# Mutating a minibinder against YbeY

The target, endoribonuclease YbeY from Bacillota: MPLITAVVPEDLDVRMEWFELLQQVGEEMLDQEGMTGAEVSLLLTNDTHIHELNKKWRGIDAPTDVLSFALREGERILLPAEGQPELLGDVVISVPRAQIQAEKYDHSVERELAFLLTHGILHLLGYDHQTRSDAETMEIRQEAVLSDLGLGRRGRGV

The starting binder, 63 residues long: SDDIVKILISLLRMLIEESRINPADKERIRQLRLMAYVILGDENATDEEVQSAIQKIQEFLNQ

Co-folded model of the target and the binder:
């Protein structure tokens, strides 16, 4: 399973089916990007905790919906121990903010969590969205995975 | 020096392995991992900052 998951705090309102879904999303995103067998550390958390991480480790005193911390940052590639998969880094998602955004955009929470996860994984792999062209590249790659898993933009079922 | 950066990289690898087998310390291990990530990505990190991170990770791993 590609995701090493954690929830902070332990009583955060999360659903068990989200973990199975996000494992599939992570696997398909990594497969699409040629990183089959890699791992990602995923933290599901609240606005308070993600705000603390953003302030402490990014120097940004603001909440956010997703943070990513890449092991490949600065071109320092950490080779895995023999027989261990490569860890790409950490993705942190605020569940309450994802829930608010899902309602605002008329999407399922599942689609919103998957969108934030795919976005975070692409950042771990070195994509950015500083230009319109870069943002479009990320959107195309994310939507390909989401659509393949039945989490695409609203349309007919099946 | 480059040697102390290599030590930090080796310790980070050990932290990643530790997190797979020690669920009780996941959050503390994450904080140590994030500290190492930030220092390794900072082109301006001093030898003192690298050595401080090394010491913190070694103290955790030796408890």

The site spans target strands bearing S41, L43, F69 and D90, helical residues H49, L53 and W57, and loops bearing E39, L71, R76, L78 and L87. The binder meets it with helices 1 and 2. All structures and binding changes here are a model's predictions, not measurements. Mutations are always in the binder, and each mutant is built on and compared with the running best.

## E27->L

Q: E27, on helix 2, only grazes target V8 and H49. What does leucine do here?

A: Computed binding goes down, and the model cannot place the mutant reliably. Such faint original contacts do not explain the loss.

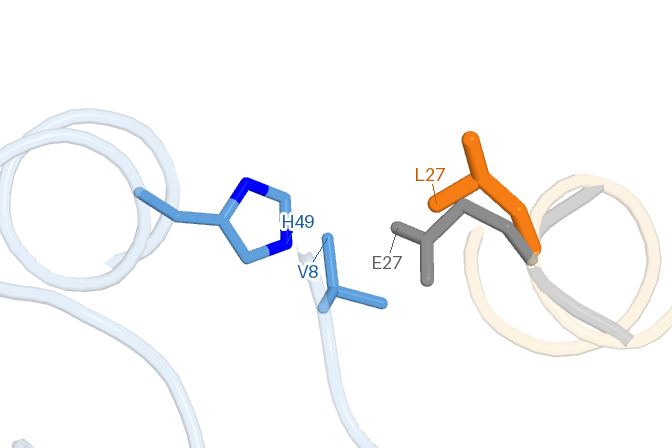
E27->L laid onto the earlier pose near target V8 and H49, with the old side chain gray, the new one orange and target residues blue. Each close-up shows one of several predicted models, with close polar atoms joined by dashes; some don't hold up in repeat predictions, and the text doesn't count them.

## V5->I, R13->Q and E27->L

Q: On helix 1, V5 brushes target R76 and R13 lies against target L78. What if both change along with E27?

A: This is a poorer predicted binder, with an uncertain pose. E27->L alone already does harm, so the other mutations cannot be judged.

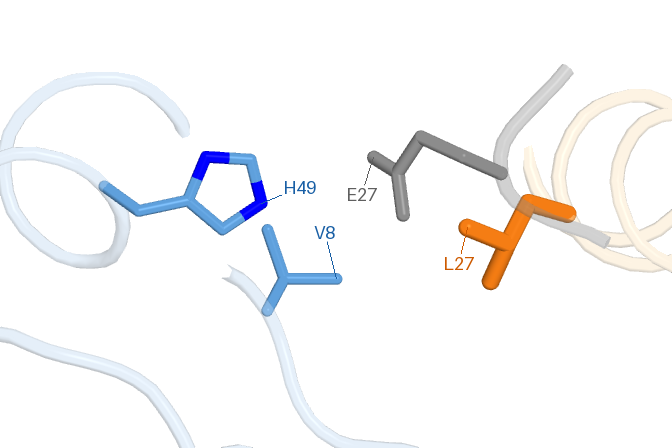
E27->L laid onto the earlier pose, with target V8 and H49.

## K56->E

Q: Binder K56, on helix 3, has no lasting target contact. Does reversing its charge matter?

A: The predicted effect is about neutral. The pose shifts, but glutamate finds no steady partner either. The starting design remains the running best.

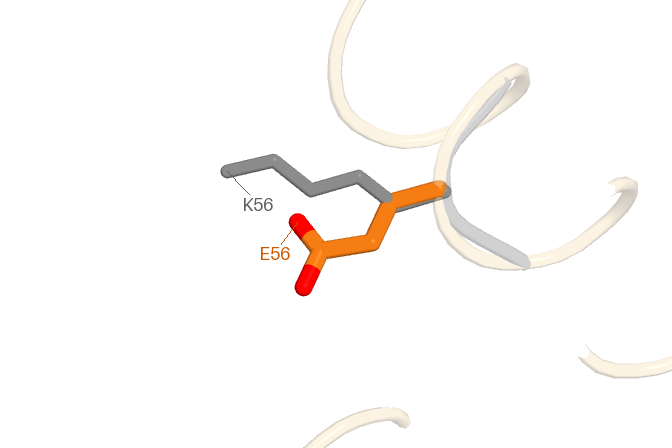
K56->E with the old binder laid onto the new pose and no target residue close enough to draw.

## R20->N

Q: R20, on helix 1, forms a salt bridge with target E39. How does asparagine fare?

A: The predicted effect is negative, and no dependable pose emerges. Short and uncharged, asparagine cannot make the salt bridge, which probably helps position this helix.

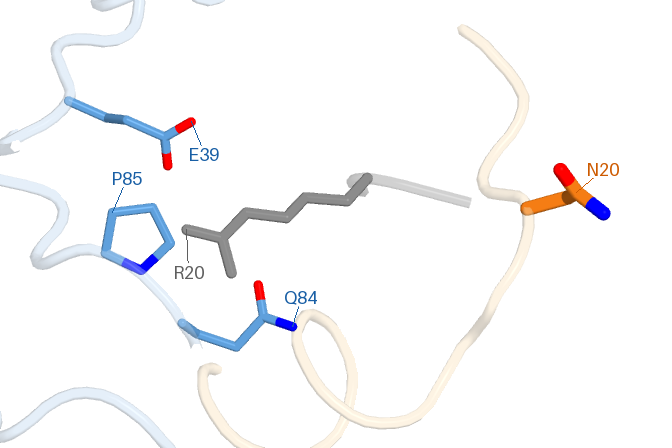
R20->N laid onto the earlier pose, with target E39, Q84 and P85.

## R30->L

Q: R30, on helix 2, rests on target L43 and pairs with the charge of target D90. What follows from leucine?

A: Computed binding goes up, and the mutation is kept. The pose shifts, leaving L30 in light contact with target L43, H49, L53 and D90. A compact nonpolar group may suit the two leucines better, while binder R33 is available to pair with D90.

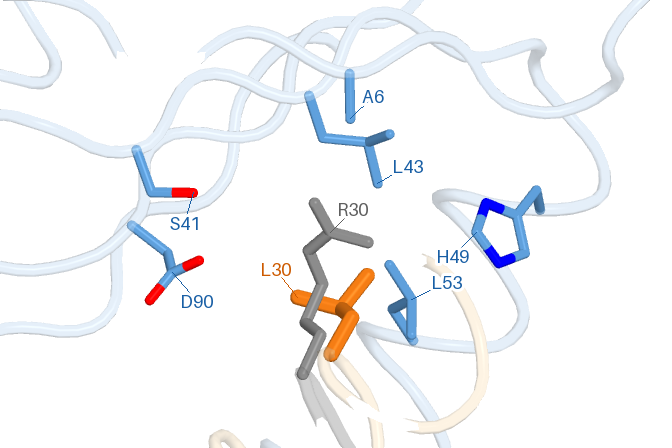
R30->L with target A6, S41, L43, H49, L53 and D90.

## E27->L, with L30 present

Q: E27 now hydrogen-bonds to target H49. What does leucine do in this setting?

A: Computed binding holds about level, and E27 stays. L27 settles against target V8 and H49, while binder Q31 loses its packing on target W57. Gains and losses may cancel; the effect of this mutation evidently depends on its background.

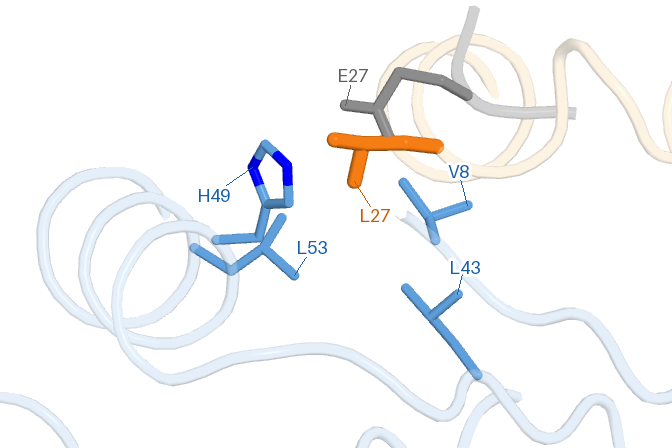
E27->L with target V8, L43, H49 and L53.

## V5->I, R33->K and V50->M

Q: V5 skims target R76. R33, on helix 2, hydrogen-bonds to target S41 and salt-bridges to D90. V50, on helix 3, has no steady partner. How do the three mutations fare together?

A: The mutant is a better predicted binder and becomes the running best. I5 packs against target R76, M50 grazes it, and K33 keeps the salt bridge. Binder K26 and L30 gain packing on target V8 and L43 respectively, and binder Y37 gains a hydrogen bond to D90's backbone. The fit seems closer, but no single mutation can take the credit.

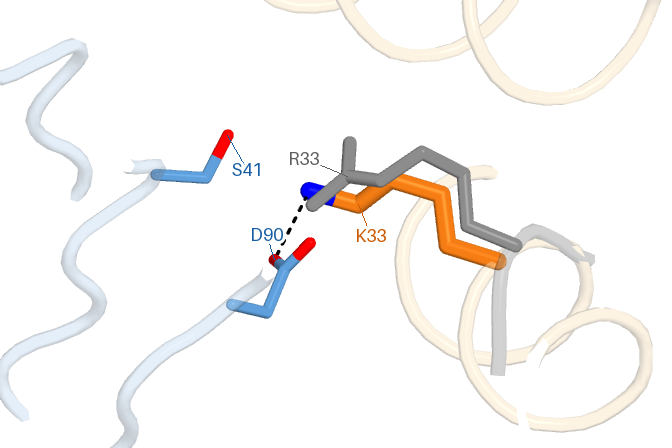
R33->K with target S41 and D90.

## R13->K, K33->M and L34->Y

Q: R13 hydrogen-bonds to the backbone of target P85, K33 pairs with target D90, and L34, on helix 2, nestles against target L53, W57 and F69. What happens when all three change?

A: Computed binding goes down sharply, with no trustworthy pose. Methionine cannot make the salt bridge and tyrosine may crowd the nonpolar patch, but the causes cannot be separated.

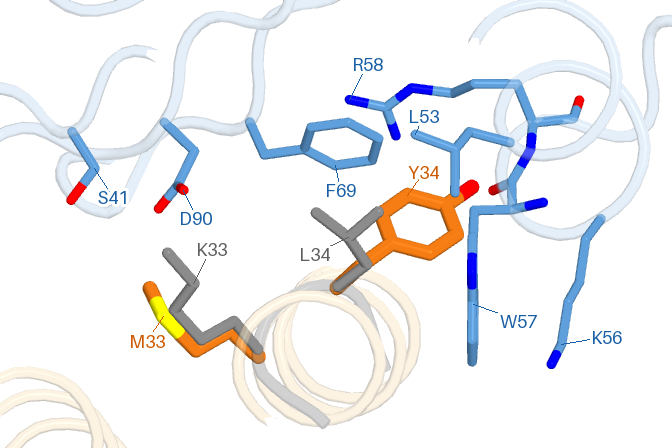
L34->Y and K33->M laid onto the earlier pose, with target residues including L53, W57, F69 and D90.

## L30->F, L34->R and L40->V

Q: L30 sits against target L43 and L53, L34 against L53, W57 and F69, and the backbone of binder L40 hydrogen-bonds to target R76. What comes of replacing these helix 2 leucines?

A: The result is a far poorer predicted binder that cannot be placed with confidence. Burying a charge at 34 is one plausible cause, though phenylalanine's bulk or valine's weaker helix preference could contribute.

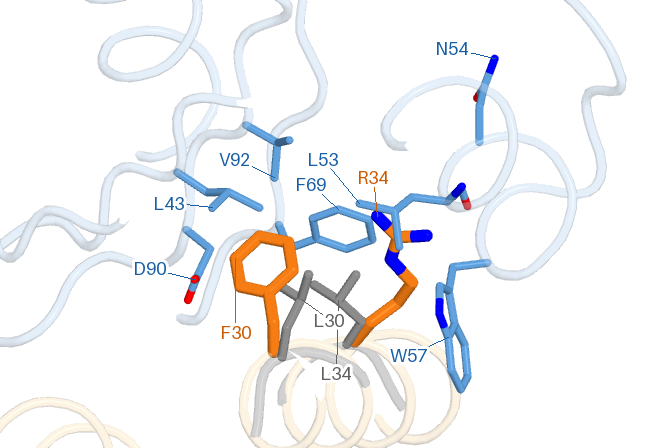
L34->R and L30->F laid onto the earlier pose, with target residues including L43, L53, W57 and F69.

## I9->Q

Q: I9, on helix 1, leans on target L78. What does polar glutamine do?

A: The predicted effect is positive, and Q9 is carried forward. It still packs against L78, while binder R13 and K33 gain packing on target L87 and D90 respectively. Glutamine may suit a loop edge, where its methylenes can pack and its amide can meet water or backbone.

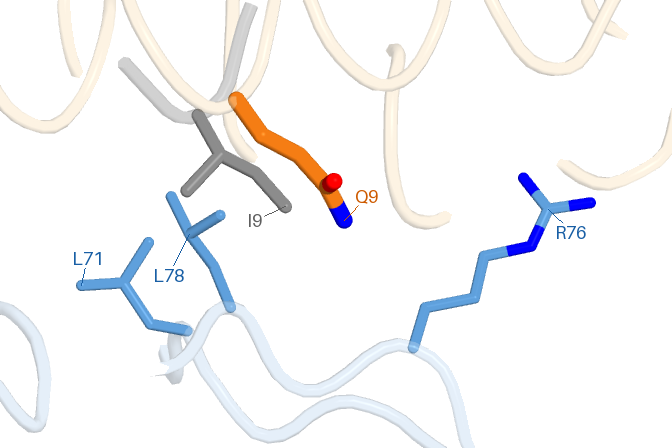
I9->Q with target L71, R76 and L78.

## K26->H

Q: K26, on helix 2, lies along target V8 and salt-bridges to target E10. How does histidine compare?

A: Computed binding goes down. H26 contacts target A6 and V8, but the salt bridge disappears, as does packing by binder R13, L30 and K33. Lysine's reach and charge probably help seat the binder.

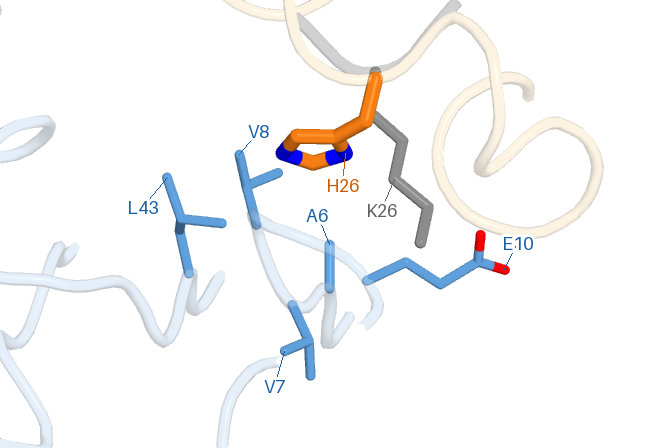
K26->H with target A6, V7, V8, E10 and L43.

## S19->T

Q: S19, on helix 1, just reaches target I4. What does an extra methyl group do?

A: It gives a better predicted binder, the new running best. T19 packs against I4, the methyl likely closing a small gap.

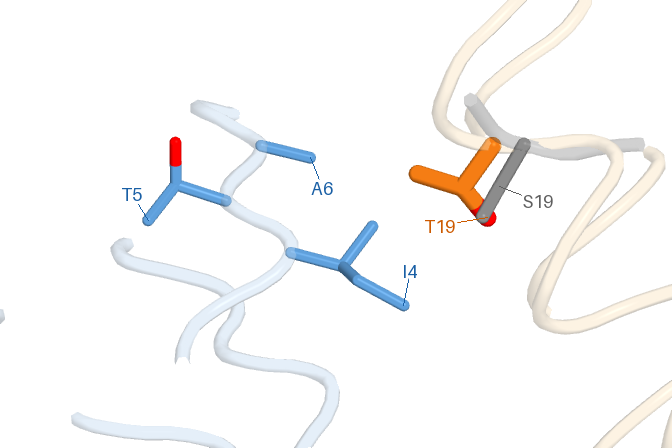
S19->T with target I4, T5 and A6.

## L34->M

Q: L34 contacts target L53, W57 and F69. What if methionine alone is introduced?

A: The predicted effect is negative. M34 keeps W57 and F69 but trades L53 for D90, and binder K26 regains a salt bridge to target E10. Branched leucine seems to fill this nonpolar patch better than a flexible chain.

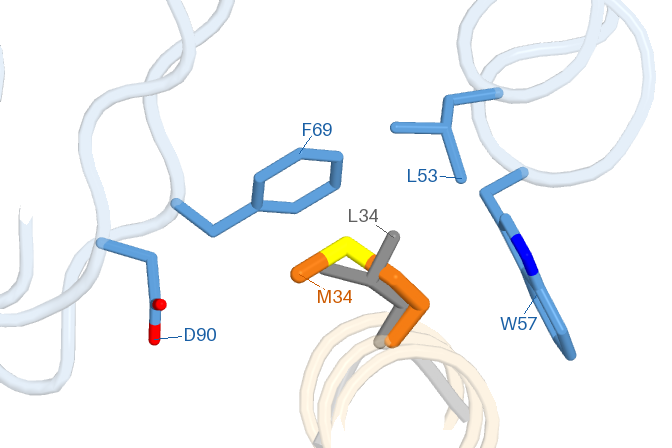
L34->M with target L53, W57, F69 and D90.

## Q31->F

Q: Q31, on helix 2, hydrogen-bonds to target K56 and W57 and rests on the latter. How does an aromatic ring fare?

A: Computed binding goes down steeply. F31 still packs against W57 but makes neither hydrogen bond, and binder E27 loses its bond to target H49. Ring contact apparently cannot replace these polar links.

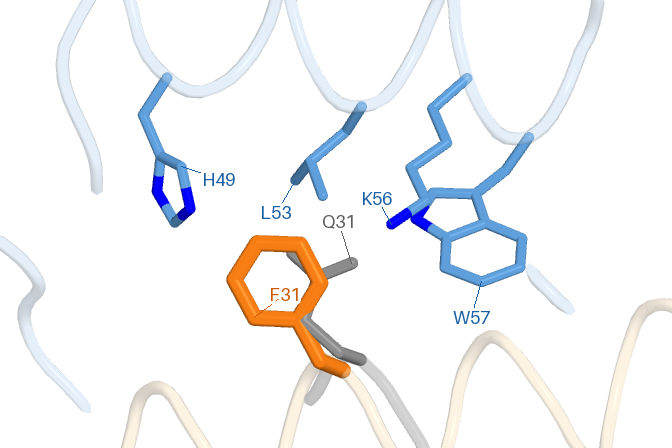
Q31->F with target H49, L53, K56 and W57.

## P23->K

Q: P23, in the loop between helices 1 and 2, makes no regular target contact. What does lysine do?

A: Computed binding goes up, and K23 joins the running best. It only brushes target T5, too little to explain the gain.

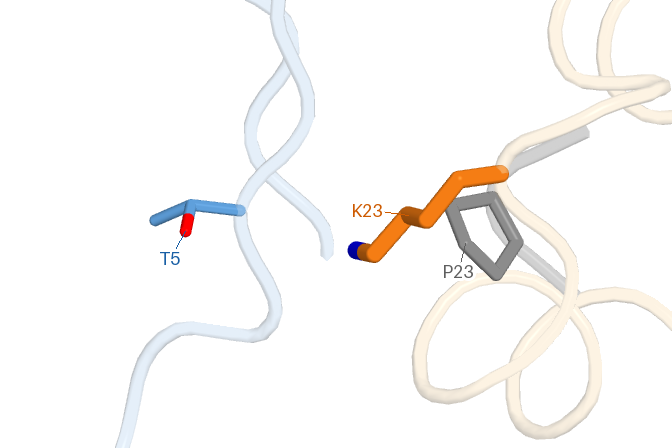
P23->K with target T5.

## L34->M, with K23 present

Q: L34 still lies against target L53, W57 and F69. How does methionine fare on this background?

A: The mutant is again a poorer predicted binder. M34 once more exchanges L53 for D90, supporting the idea that shape matters as well as hydrophobicity.

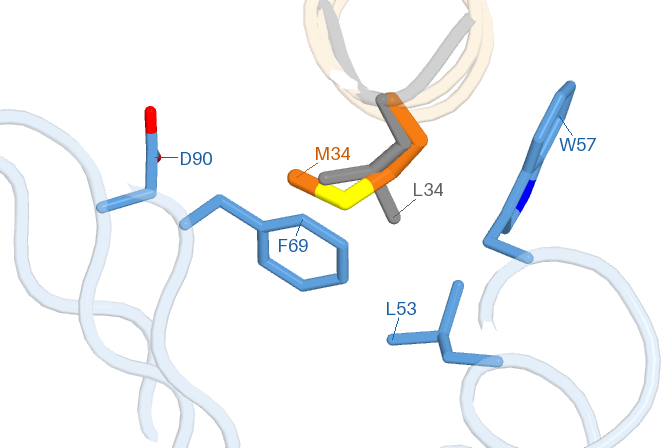
L34->M with target L53, W57, F69 and D90.

## The overall best design

The best design carries V5->I, I9->Q, S19->T, P23->K, R30->L, R33->K and V50->M. It is a far better predicted binder than the start, with a confidently modelled interface.

Its sequence: SDDIIKILQSLLRMLIEETRINKADKERILQLKLMAYVILGDENATDEEMQSAIQKIQEFLNQ

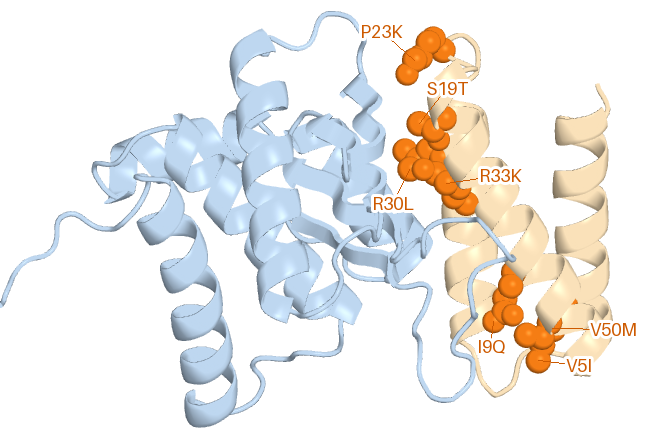
The final complex, with the target pale blue, the binder pale orange and side chains that differ from the start as orange spheres.

## What YbeY wants from a binder

The predictions favor a nonpolar center on binder helix 2: L30 against target L43 and L53, L34 against L53, W57 and F69, and M35 and V38 against W57. Binder Y37, never varied, spans target F69 to L71 and hydrogen-bonds to D90.

Around that center they favor matched polar groups: binder Q31 for target K56 and W57, a positive residue at 33 for D90, R20 for E39, and lysine at 26 beside V8 and E10. Along helix 1, binder T19 covers target I4, Q9 packs against L78 and hydrogen-bonds to R76's backbone, and L12 and I16 cover L71 and L87.

The predictions argue against phenylalanine at binder position 31, histidine at 26, asparagine at 20 and methionine at 34. Tyrosine and arginine at 34 are also suspect, though each appears only alongside other mutations.